The binder covered a surface of a bacterial ester cyclase made up of several strands, a neighbouring helix and their surrounding loops. The binder itself was a helical, 72-residue minibinder. All structures and changes in binding described here were computed, not measured.

Target sequence: MVDDVEHDVVGYPTGPLRGKTAARGFYDALFADLSGEKVTTLRRYYGPDFVVDESLWEGTAPGAPFGIPGHGRNLSFRLLHVFEMAPDGQIKRENVWLDFASILQQLNAPQTN

Starting binder, the first working design: MSKAEEAFKKLVEKYPNLSFYGLVIYSIVSRYAVENGLSAEEKIELAKMAGKLFDKAGPDFKKLFLKFIFDN

In silico complex, binder last:
């Protein structure tokens, strides 16, 4: 990543983050809240200075991913990444689209026996 | 052998156990393409080859994700 990278998770309450330190802090916090991850690519499109990747994330939520208590539940959601590349080949912008409605439904769902 | 195929061989030698999320593969490919003077077409060809081979999540997903997107 470039030093002034934009980290833009759409629908996240804080809005876009700027800089490598803020972007790293986002992932450090998120990865501490998740476990057992399996990521499956559904679709990927390549450009000369960008990539679009649609994937399925599967795992568990022992912490509070995205500020939502996970209660150790199974969690599965689709996500879309767009990476835009600087001329030196580093990431200058990361754009992420998450299925927050599905995440909320899964993590806030009433437990059945 | 194409310039992209030569780059792919070197990439496999550098990362012999590269079982990753394909988004992370593209960030590796992007830096490597600049360092090796690949054209846009050759970069896309390399990305397609690498994505087909390494498009799996491995046991070190979090560690390798952070390493390759921040340090690459």
């Amino acid at each position: 990543m470039v030093d002034d990278v934009e980290h833009d998770v759409v629908g996240y309450p804080t809005g876009p983050l700027r800089g490598k330190t803020a972007a790293r802090g986002f992932y450090d916090a998120l990865f501490a809240d998740l476990s057992g991850e399996k990521v499956t690519t559904l679709r990927r499109y390549y450009g000369p200075d960008f990539v679009v990747d649609e994937s399925l994330w599967e795992g568990t939520a022992p912490g509070a991913p995205f500020g939502i208590p996970g209660h150790g539940r199974n969690l599965s959601f689709r996500l879309l990444h767009v990476f835009e590349m600087a001329p030196d080949g580093q990431i200058k912008r990361e754009n992420v689209w998450l299925d927050f409605a599905s995440i909320l439904q899964q993590l806030n769902a009433p437990q059945t026996n | 052998m194409s310039k992209a195929e030569e780059a792919f061989k070197k990439l496999v030698e550098k990362y012999p156990n590269l079982s990753f999320y394909g988004l992370v593969i593209y960030s590796i490919v992007s830096r490597y393409a600049v360092e090796n003077g690949l054209s846009a077409e050759e970069k896309i060809e390399l990305a397609k080859m690498a994505g087909k081979l390494f498009d799996k999540a491995g046991p070190d997903f979090k560690k390798l994700f952070l390493k390759f997107i921040f340090d690459n």

## Variant 1: Y26V, F65Y

Bottom line on Y26V with F65Y: poorer predicted binding. Binder Y26 had packed against target Y46 and hydrogen-bonded to the G47 and F50 backbones; the shorter valine did neither. Binder Y65 added hydrogen bonds to target Y27 and E94, apparently without compensating.

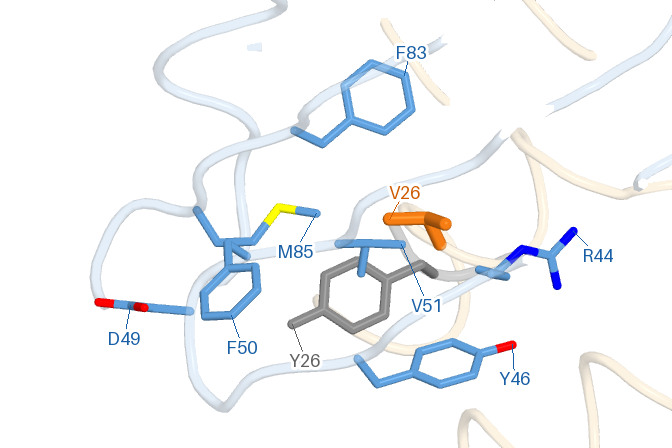
Y26V near target Y46, F50 and V51, with the old side chain gray, the new one orange and target residues blue. Throughout, dashed lines are the polar contacts of just the one model drawn; the text follows the consensus of the predictions, so the two can differ.

## Variant 2: Y21D, A57S

Under Y21D with A57S, interaction with the target was predicted to be favoured. Binder position 21 lost its hydrogen bonds to target D53 and S55, while the new serine hydroxyl bonded to the target V39 backbone. That gain may have outweighed the losses, though neither substitution was isolated. Both were carried forward.

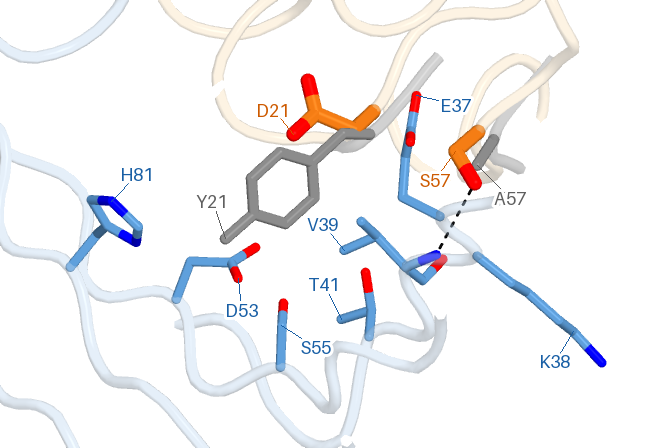
Y21D and A57S near target V39, D53 and S55.

## Variant 3: K43A, F65W

K43A with F65W was compared with the working design, and its modelled binding was judged far worse. Binder K43 had hydrogen-bonded to the target P48 backbone, and binder F65 had rested against target Y27 and F31. The variant could not be placed reliably, leaving the cause open.

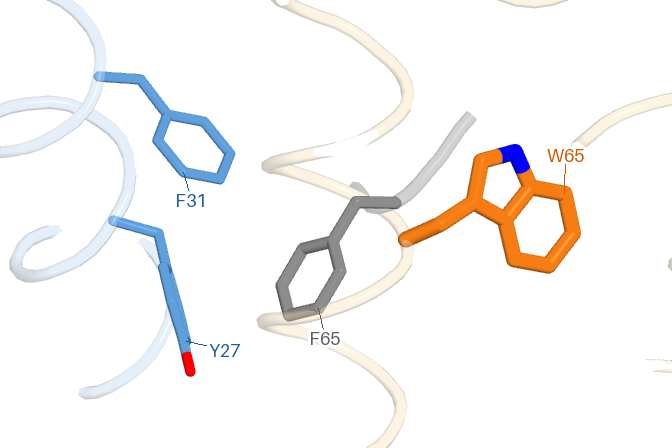
F65W laid onto the earlier design's pose, beside target Y27 and F31.

## Variant 4: D21N, L66K

Bottom line on D21N with L66K: weaker computed binding. Binder position 66 traded packing against target R24 for a salt bridge with D28, and binder D71 paired with target R24. Binder N21 only grazed the target. Perhaps the new charge pairs were worth less than leucine's nonpolar packing.

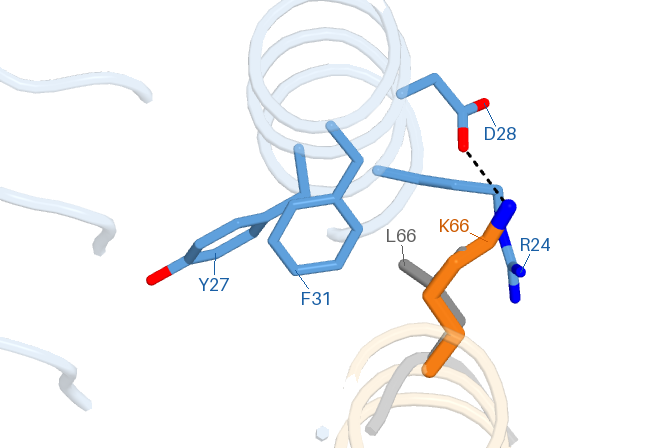
L66K near target R24, D28 and F31.

## Variant 5: G22D, F65W

Under G22D with F65W, binding was predicted to be strongly disfavoured. Binder G22 had lain just within reach of target R44, and binder F65 against target Y27 and F31. No dependable complex emerged to show how either larger side chain was accommodated.

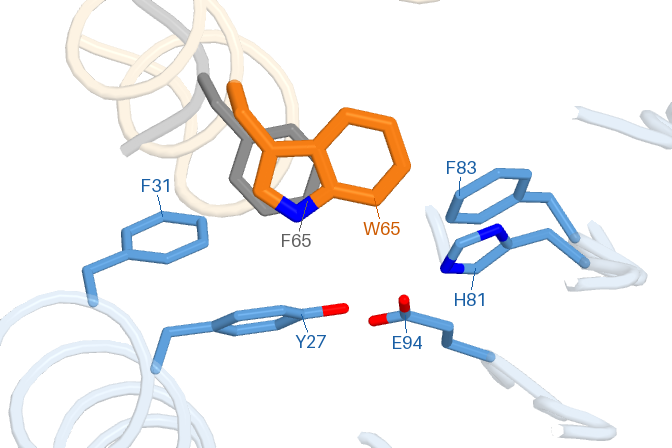
F65W with target Y27, F31, H81 and F83.

## Variant 6: G22D, F70M

G22D with F70M was set against the working design, and its predicted binding came out far worse. Binder F70 had covered target M1, K20, A23, R24 and Y27; the new contacts were uncertain. A second failure involving G22D suggested, without proving, that aspartate fitted poorly there.

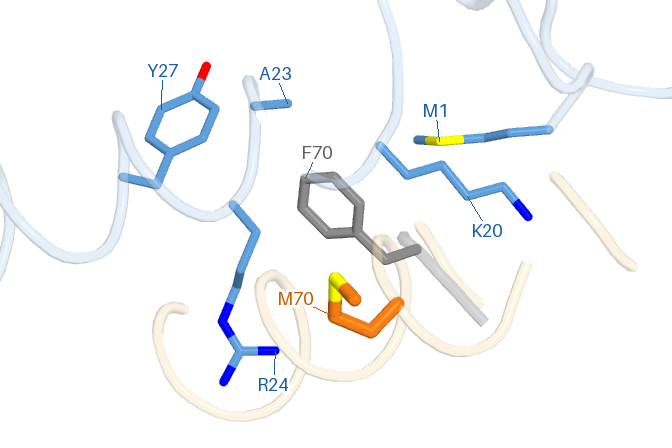
F70M near target K20, A23, R24 and Y27.

## Variant 7: F65P, I69L

Bottom line on F65P with I69L: much poorer predicted binding. Binder position 65 lost its hold on target Y27 and F31, and position 69 no longer reached target F83. Proline offers neither an aromatic face nor a backbone NH, so it may have disturbed both the packing and the binder's fourth helix.

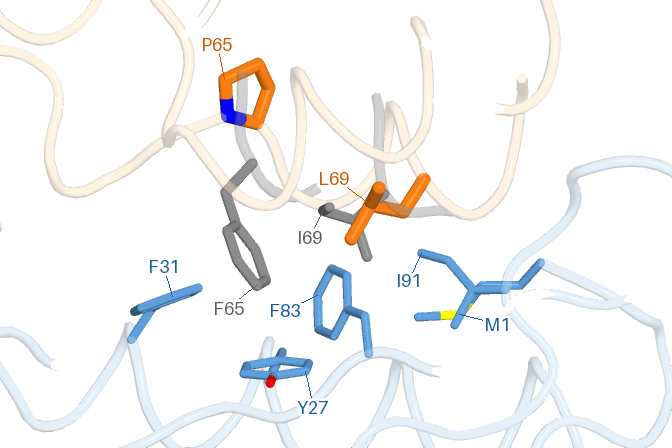
F65P and I69L near target Y27, F31, F83 and I91.

## Variant 8: D55E, F70L

Under D55E with F70L, the modelled interaction was heavily disfavoured. Binder D55 had made a hydrogen bond to target T41 and a salt bridge with R44. Glutamate scarcely met either, suggesting that side-chain length mattered as well as charge. Binder L70 also lost phenylalanine's contact with target Y27.

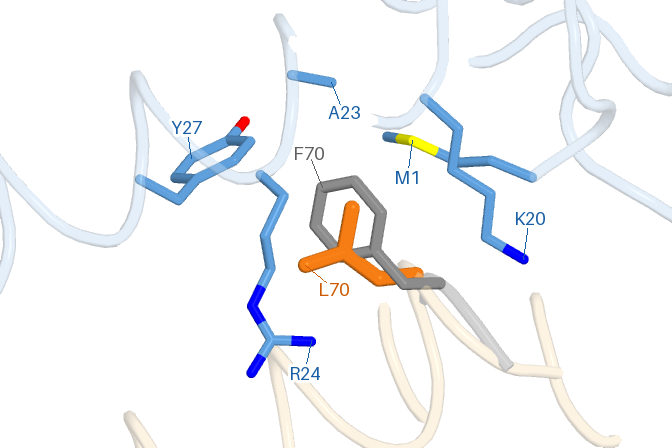
F70L beside target A23, R24 and Y27.

## Variant 9: R31S, V34H

R31S with V34H was weighed against the working design, and its computed binding was worse. Binder R31 had hydrogen-bonded to the target D88 backbone and lain along G89 and Q90, a reach serine seemed unable to match. Binder H34 gained a bond to the target P87 backbone, but binder S30 lost its bond to target G89.

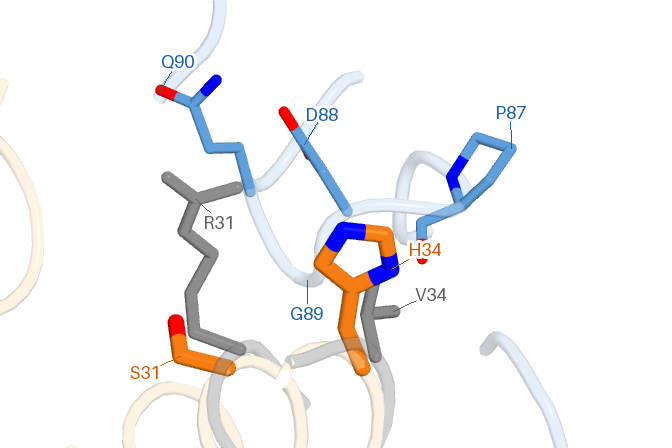
R31S and V34H beside target P87, D88, G89 and Q90.

## Variant 10: S27A, I69L

Bottom line on S27A with I69L: poorer expected binding. Binder position 27 made only glancing contact before and after. Binder L69 kept the backbone hydrogen bond to target M1 but stopped packing against it, possibly because leucine branches differently from isoleucine.

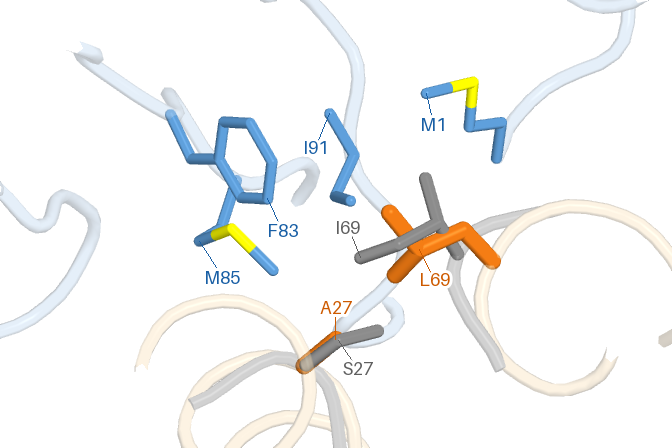
S27A and I69L near target M1, F83 and I91.

## Variant 11: L23I, K62D

Under L23I with K62D, binding was predicted to be sharply disfavoured. Binder K62 had formed a salt bridge with target E37 and hydrogen bonds to the F31 and L34 backbones. Aspartate lost these and probably repelled E37. Binder I23 also gave up target D53 and H81, so either substitution could have contributed.

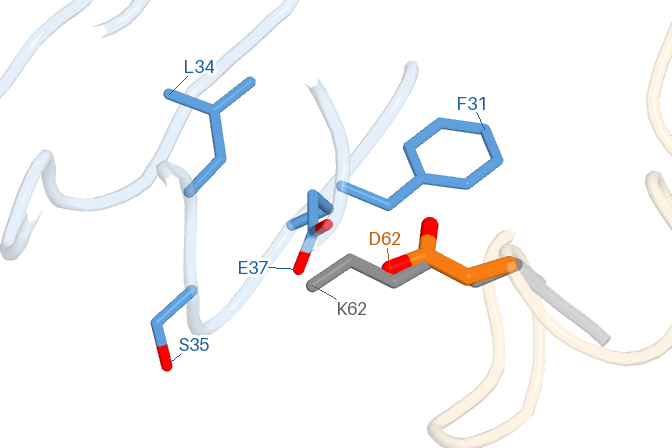
K62D near target F31, L34 and E37.

## Variant 12: A40L, K62R

A40L with K62R was compared with the working design, and its modelled binding was judged far worse. Binder A40 had only brushed target P48, and arginine preserved the charge that had paired with target E37. Without a trustworthy structure, contacts could not explain the drop.

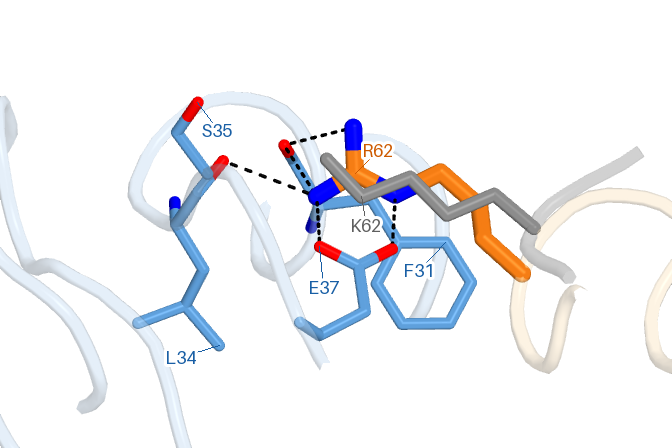
K62R with target F31, L34, S35 and E37.

## Variant 13: L64D, F65W

Bottom line on L64D with F65W: improved predicted binding. Binder W65 retained target Y27 and F31 and extended to H81 and F83, plausibly filling the space better, although binder Y26 lost its hydrogen bonds. Binder position 64 had no lasting contact either way. F65W had fared badly alongside K43A or G22D, so the accompanying substitution evidently mattered. Both L64D and F65W joined the working design.

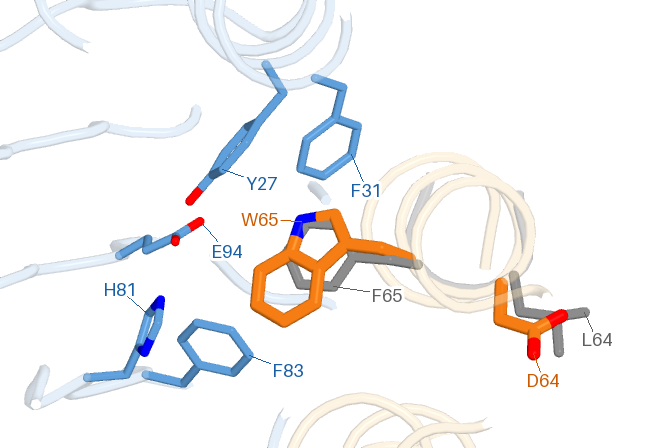
F65W and L64D, with target Y27, F31, H81 and F83.

## Variant 14: L18R, N36Q

Under L18R with N36Q, the computed interaction was favoured. Neither position steadily touched the target, before or after. Backbone hydrogen bonds appeared from binder G22 to target T41 and from binder G51 to target R44, suggesting an indirect effect that the contacts did not explain. Both substitutions were kept.

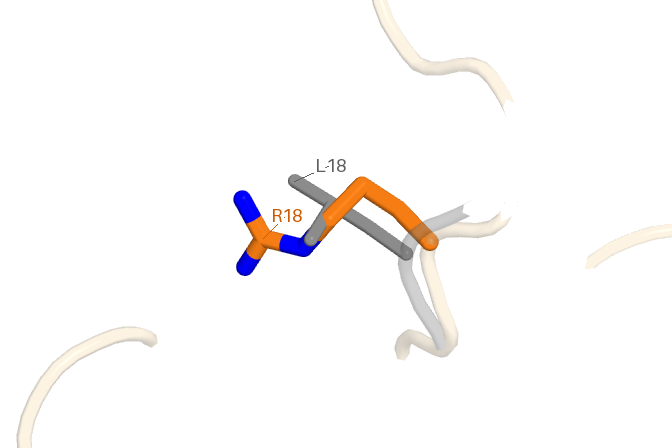
L18R, with no target residue close enough to draw.

## Variant 15: S30K, I69L

S30K with I69L was set against the working design, and its predicted binding was far worse. Binder position 30 moved its hydrogen bond from the target G89 backbone to that of P48. Binder L69 left target F83 and I91 for Y27. Every variant containing I69L lost ground, which cast suspicion on leucine, though it never appeared alone.

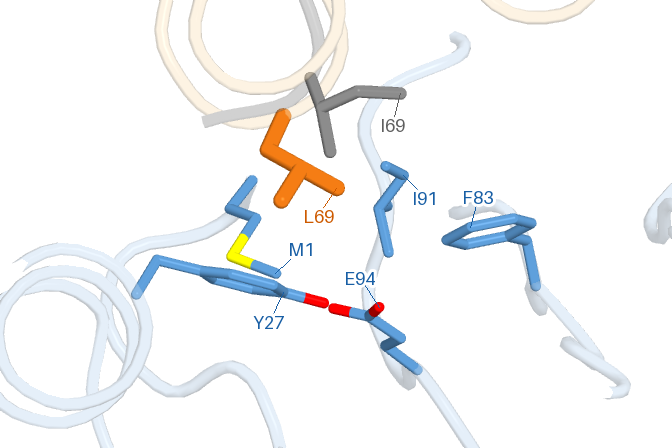
I69L near target M1, Y27, F83 and I91.

## Variant 16: D55S, F70M

Bottom line on D55S with F70M: weaker modelled binding. Binder M70 preserved phenylalanine's contacts, whereas S55 lost the backbone hydrogen bond to target T41. Binder G51 also lost its bond to target R44, pointing tentatively to a looser fit along that strand.

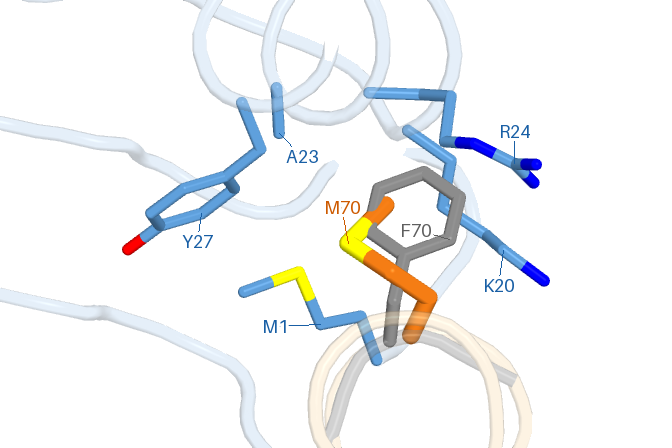
F70M beside target M1, K20, A23 and R24.

## What the predictions favoured

Variant 14 was the best overall, with far better predicted binding than the start and a confidently modelled interface. It carried L18R, Y21D, N36Q, A57S, L64D and F65W.

Final sequence: MSKAEEAFKKLVEKYPNRSFDGLVIYSIVSRYAVEQGLSAEEKIELAKMAGKLFDKSGPDFKKDWLKFIFDN

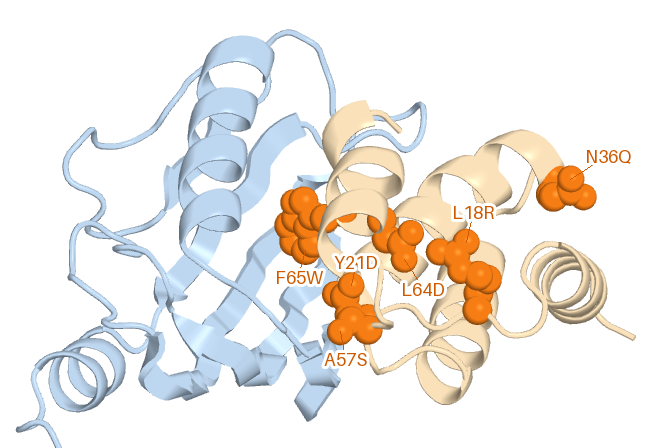
The final complex, with the target pale blue, the binder pale orange and side chains that differ from the start as orange spheres.

Because substitutions came in pairs, preferences at single positions remained inferences. The predictions favoured a bulky, nonpolar face on the binder's fourth helix: F61 and W65 against target F31, with W65 also reaching target Y27, H81 and F83; L66 and F70 over target R24; and I69 against target M1, F83 and I91. From the second helix, they favoured leucine at 23 beside target H81 and an aromatic residue at 26 against target Y46.

Around that core, they favoured polar side chains of the proper reach: binder K62 for target E37, small S30 and long R31 for the target's D88–Q90 loop, and short D55 and S57 along the target's V39–T41 strand. Changes to avoid, on this computed evidence, included aspartate at binder positions 22 or 62, proline at 65, leucine at 69, and shorter side chains at 26 or 31.